# Designing a minibinder against ThiS

The target is the sulfur carrier protein ThiS from Verrucomicrobiota.

Target sequence: MRPPVIPHPTSAFPPIPAPATLPRVETPSTPTTIQANGQSIPVTFPCTLEAFLQARHLPPRSVVVEHNGQAVAPSEFHARPLAPGDRLEIVRIVAGG

Starting binder: PSLAERVDASFRRRGRELAEVPGASAEAFRALDRARRRFERSGRNPWRGLVELNRLNQFLRSQGIVLDDDAAELYESELQ

Predicted complex (target, then binder):
Amino acid sequence: MRPPVIPHPTSAFPPIPAPATLPRVETPSTPTTIQANGQSIPVTFPCTLEAFLQARHLPPRSVVVEHNGQAVAPSEFHARPLAPGDRLEIVRIVAGG
Amino acid sequence: PSLAERVDASFRRRGRELAEVPGASAEAFRALDRARRRFERSGRNPWRGLVELNRLNQFLRSQGIVLDDDAAELYESELQ
Repeated sequence: MRPPVIPHPTSAFPPIPAPATLPRVETPSTPTTIQANGQSIPVTFPCTLEAFLQARHLPPRSVVVEHNGQAVAPSEFHARPLAPGDRLEIVRIVAGG
Repeated sequence: PSLAERVDASFRRRGRELAEVPGASAEAFRALDRARRRFERSGRNPWRGLVELNRLNQFLRSQGIVLDDDAAELYESELQ
């Protein structure tokens, strides 16, 4: 049996591209983050919920989202702003059998 | 029927189907009851209901229980 690429609730988020540039340490900006499914994710603000999902290759039509404890209608994703320190719980739609 | 009414019907159907599963644990029934209560406490917010239906389905699958579930269909219908 070949092991799956994502064995189990590892981060569903793709790896951040490695710097293709020189090994020198870049001048850090203070990264601002959100919590997504218990994982801290750096985000460049302003950022909408829809943009966040698309950047993570999560089709917005495939997930239900809870933002700071509040369930968000998919029609609101495009206009729902994220703020530093926000908490997201992203639940994939699981078709029944 | 409204999305909230369809979510409620889905919880009712899920309860009836679970009752027909031989050996369904008390934990499975408690998970169903908790999910339904969260939906009701939210003022029957249909998106809360869909979150809870999907979490419940994932939990039941982890327990080896596979039920016929229309949460994905409900969600897709509201995206159209």

All structures and binding outcomes here are computed predictions, not measurements.

## R48Y and V51I

Problem: Is the R48Y/V51I mutant a gain, a loss or neutral for predicted binding?

Solution: A loss. In the parent, helix 3 residues R48 and V51 respectively form a salt bridge with target E66 and touch target V64. The mutant cannot be placed reliably, and neither replacement can be blamed alone. The starting design remains the parent.

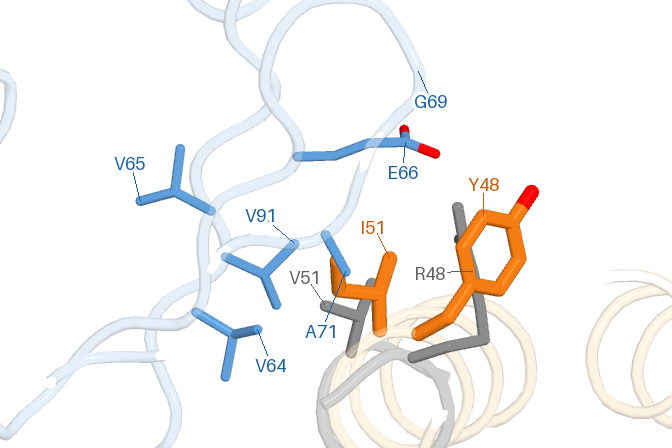
R48Y and V51I near target V64 and E66, with old side chains gray, new ones orange and target residues blue. Each close-up shows one of several predicted models, with close polar atoms joined by dashes; a bond that most other predictions lack is treated as absent in the text.

## E17Q

Problem: Say we build E17Q into the binder. Gain, loss or no real change?

Solution: A predicted loss. Binder E17, in helix 1, has no stable contact with ThiS, so contacts do not explain why the mutant's placement becomes uncertain.

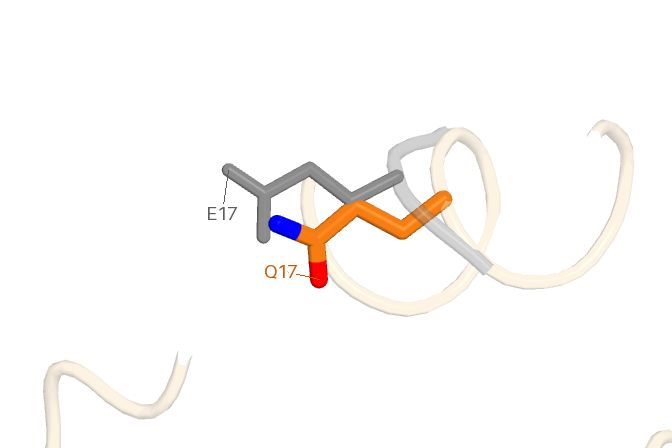
E17Q, with no target residue close enough to draw.

## N54W

Problem: Is N54W an improvement or a regression over the parent?

Solution: A predicted regression. In helix 3, binder N54 touches target I93 and hydrogen-bonds to the backbone of target V94. Tryptophan yields no dependable pose, perhaps because its double ring is too bulky here.

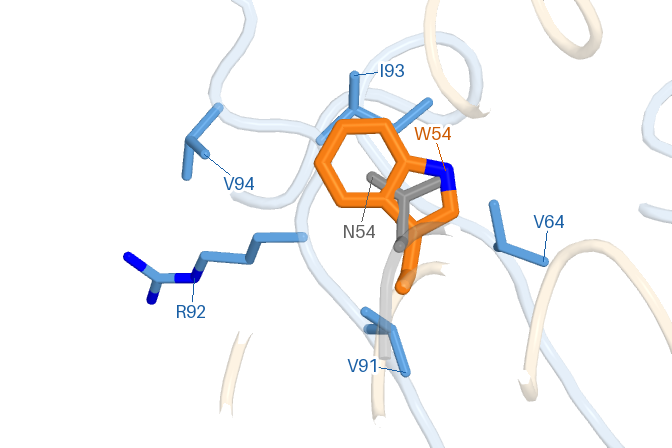
N54W beside target I93 and V94.

## Y75G

Problem: How would you label Y75G: gain, loss or neutral?

Solution: A loss in modelled binding. From helix 4, binder Y75 hydrogen-bonds to the backbone of target P60 and V63 and lies against target R61, V64, P74 and I93. Glycine removes that whole side chain, which probably explains why no convincing complex emerges.

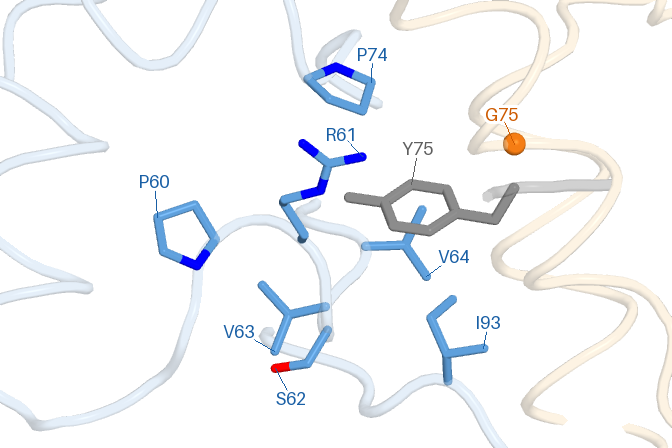
Y75G laid onto the parent's pose, with target P60, R61, V63, V64, P74 and I93.

## R48Q

Problem: Suppose we introduce R48Q. Does predicted binding rise, fall or hold?

Solution: It rises, and this mutant becomes the parent. Binder Q48 trades the salt bridge with target E66 for a hydrogen bond, and also touches target A71 and bonds to its backbone. An amide both donates and accepts hydrogen bonds, which may suit this site. Binder N45 gains a bond to the same backbone, while binder Y75 loses contact with target P74.

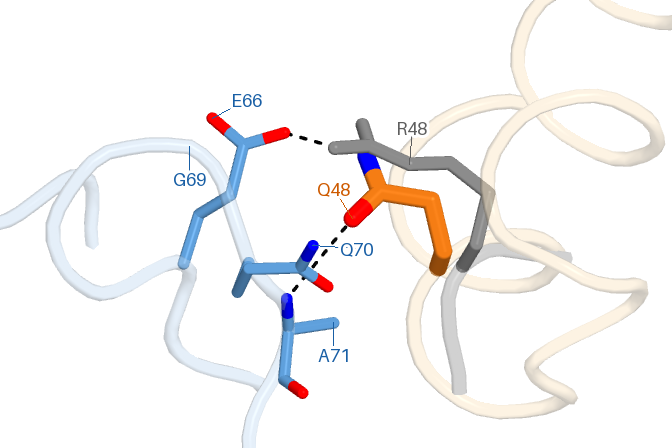
R48Q beside target E66 and A71.

## W47M

Problem: Does W47M improve on the parent or fall behind it?

Solution: It falls far behind in predicted binding. Binder W47, in helix 3, covers target V64, A73 and P74. Methionine leaves the pose uncertain, suggesting that a flexible chain cannot replace a broad ring on this nonpolar patch.

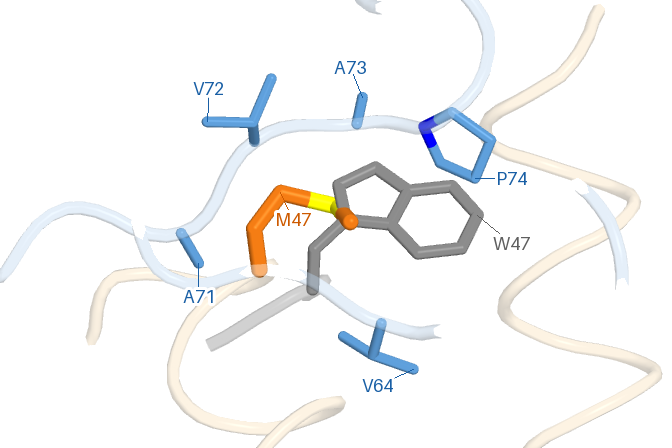
W47M with target V64, A73 and P74.

## N54F and A72K

Problem: Is the N54F/A72K pair a gain, a loss or neutral?

Solution: A large predicted gain, and both replacements carry forward. Binder N54 touches target V91 in this parent, whereas F54 rests on target V64 and I93, plausibly burying more nonpolar surface. In helix 4, binder A72 only grazes target I93 and V94, whereas K72 lies against I93. Binder Y75 regains target P74 but lets go of target R61 and V63, and binder N45 loses its backbone bond. This mutant alone cannot divide the credit.

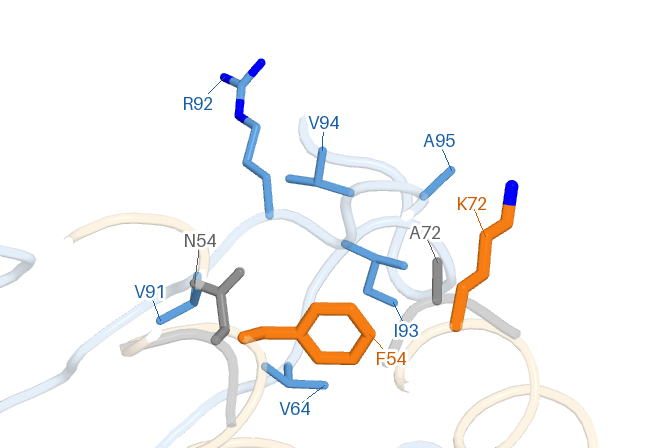
N54F and A72K with target V64, V91, I93 and V94.

## K72A

Problem: Say we make K72A. Gain, loss or no real change?

Solution: A large predicted loss. Binder A72 touches target A95 in place of target I93. Since binder F54 stays, this reversal shows that lysine contributes, probably because its long hydrocarbon stem reaches I93.

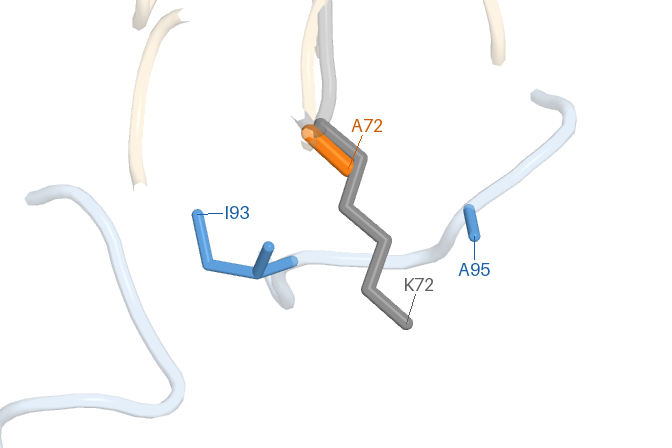
K72A near target I93 and A95, with the parent laid onto the mutant's pose.

## E52A

Problem: In predicted binding, is E52A an improvement or a regression?

Solution: A large regression. Binder E52, in helix 3, sits near target E66, so removing its negative charge might seem helpful. Binder A52 makes no lasting contact, while binder R38 gains a salt bridge to E66, and binder V51 and R55 touch target E66 and E89 respectively. These contacts do not explain the drop.

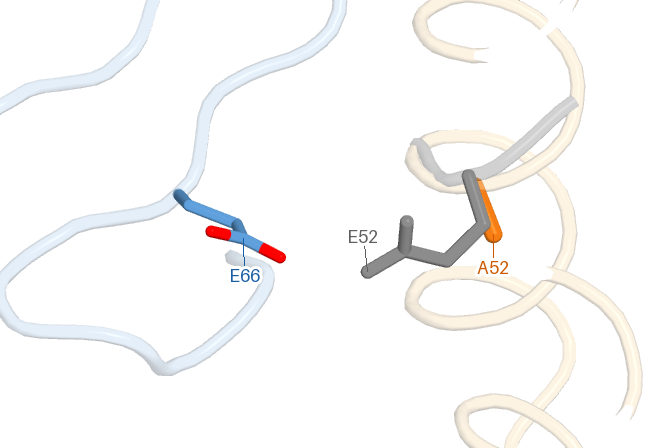
E52A beside target E66.

## R61Y and Y75L

Problem: Which label fits R61Y with Y75L: gain, loss or neutral?

Solution: A large computed loss. Binder R61, in helix 3, brushes target V94, while Y61 finds no steady partner. Binder L75 keeps tyrosine's contacts with target V64 and I93 but misses target P74. The reduced coverage may matter, although the two replacements are not separated.

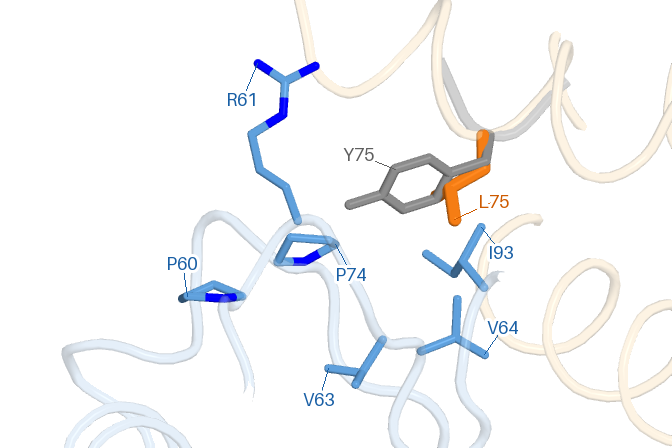
Y75L with target V64, P74 and I93.

## F54L

Problem: Suppose the binder carries F54L. Does predicted binding rise, fall or hold?

Solution: It falls sharply. Binder L54 touches target V91 instead of target V64 and I93. Leucine is hydrophobic too, but apparently lacks the ring's reach. Binder Y75 recovers its contacts with target R61 and V63 without rescuing the mutant.

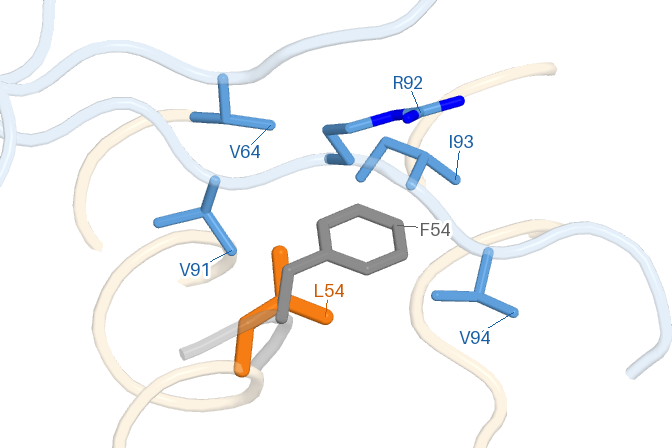
F54L with target V64, V91 and I93.

## Q48R

Problem: Is Q48R a step forward or back from the parent?

Solution: A long step back in modelled binding. Restoring arginine removes the amide that bonds to target E66 and the backbone of target A71, and no reliable pose remains. Hydrogen-bond geometry seems to matter more here than opposite charge.

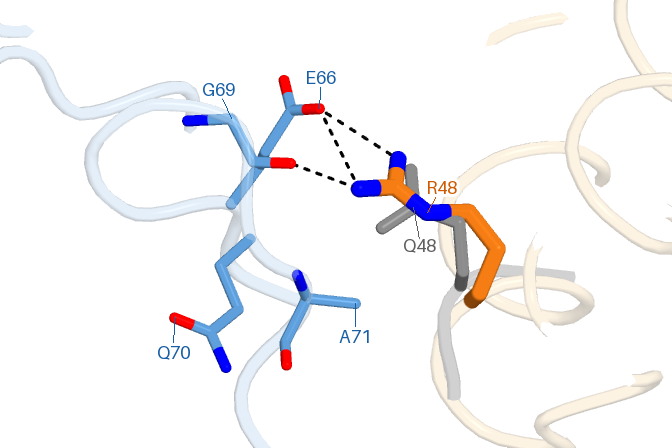
Q48R near target E66 and A71.

## V51A

Problem: Would you call V51A a gain, a loss or neutral?

Solution: A large predicted loss. Binder V51 touches target V64 and A71, but alanine reaches only V64. Losing two methyl groups probably loosens the packing, even though binder Y75 regains target R61 and V63.

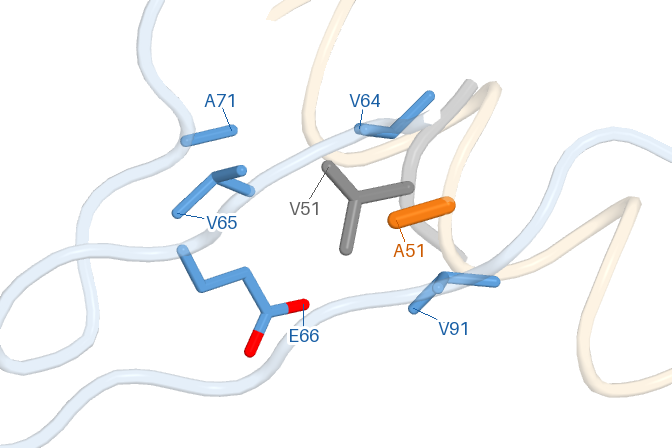
V51A with target V64, E66 and A71.

## K72Y

Problem: Say we put K72Y into the binder. Gain, loss or no real change?

Solution: No real change is predicted, so the parent keeps lysine. Binder Y72 retains target I93 and adds target A95, while binder Y75 loses target P74. Taken with the alanine result, this suggests that position 72 needs reach more than positive charge.

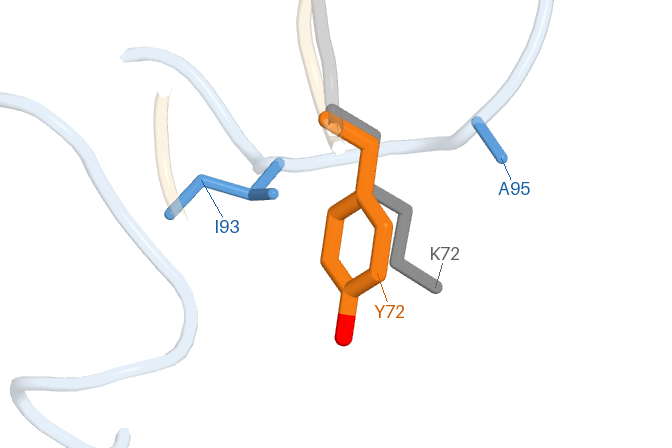
K72Y near target I93 and A95, with the parent laid onto the mutant's pose.

## F54I

Problem: Is F54I an improvement or a regression over the parent?

Solution: A large predicted regression. Binder I54 keeps target I93 but exchanges target V64 for V91. Binder N45 and Y75 regain target A71 and R61 respectively, which does not compensate. Leucine and isoleucine both miss V64, so spanning V64 and I93 looks like phenylalanine's advantage.

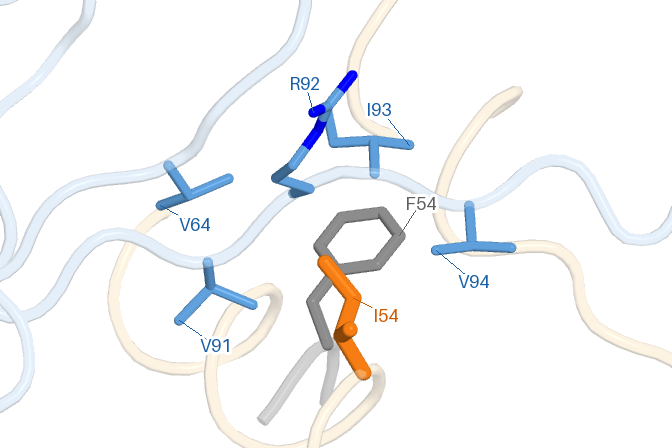
F54I with target V64, V91 and I93.

## Q58N

Problem: How should we label Q58N: gain, loss or neutral?

Solution: A predicted gain, and the mutant becomes the parent. In helix 3, binder Q58 only skims target V91, whereas N58 hydrogen-bonds to the backbone of target R92. One fewer methylene appears to position the amide better against this strand.

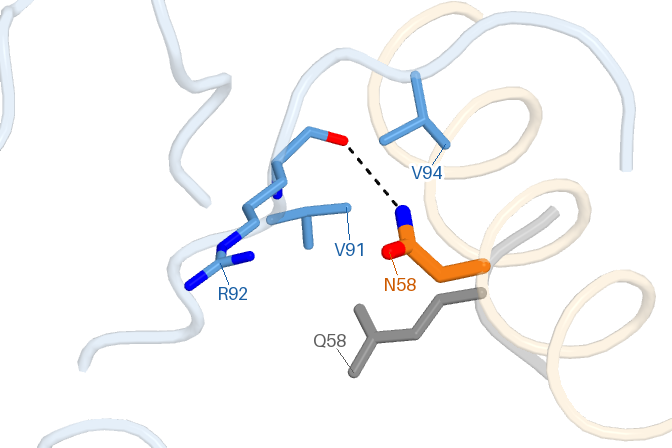
Q58N beside target V91, R92 and V94.

## L50F

Problem: Suppose we introduce L50F. Does predicted binding rise, fall or hold?

Solution: It rises, and the replacement is kept. At this helix 3 position, leucine and phenylalanine both make only glancing contact with target V64. Binder K72 gains contact with target A95, so the effect may be indirect, but the contacts leave the cause open.

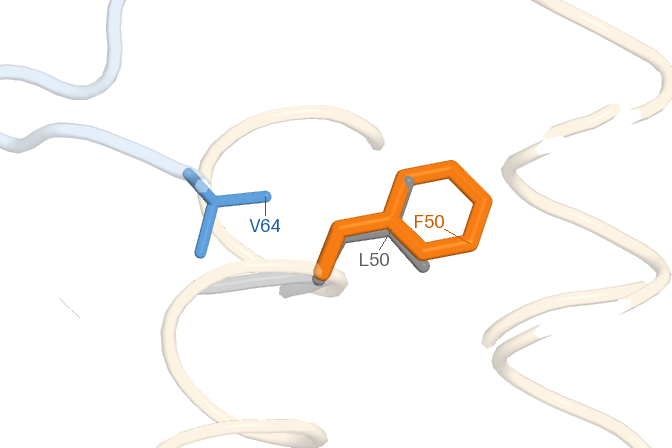
L50F near target V64.

## The resulting design

The best design carries R48Q, L50F, N54F, Q58N and A72K. Its predicted binding is far better than that of the start, and its interface is modelled with confidence.

Final binder: PSLAERVDASFRRRGRELAEVPGASAEAFRALDRARRRFERSGRNPWQGFVELFRLNNFLRSQGIVLDDDAKELYESELQ

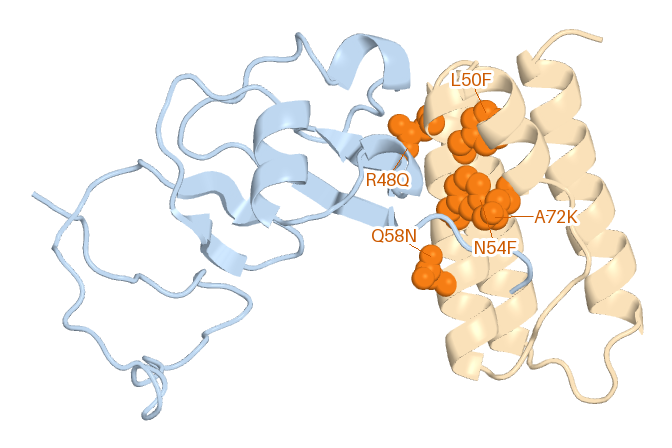
The whole final complex, with the target pale blue, the binder pale orange and side chains that differ from the start as orange spheres.

## What does ThiS want from a binder?

The predictions favor covering the target's nonpolar V64, P74 and I93 from binder helices 3 and 4. On the binder, that means aromatic rings at W47, F54 and Y75, valine at 51, and a long side chain at 72, either lysine or tyrosine. Phenylalanine is also preferred at 50, despite little direct contact.

Around that core, they favor well-placed amides: binder Q48 for target E66 and the A71 backbone, and binder N58 for the backbone of target R92. In the final model, binder R55 forms a salt bridge with target E66, while binder N57, R61 and D69 bond to the backbone of target V94, A95 and G96 respectively.

The predictions argue against shrinking the binder's core side chains, using leucine, isoleucine or tryptophan at 54, or restoring arginine at 48. They also disfavor E17Q and E52A, so an acidic residue that looks idle or repulsive is not necessarily safe to remove.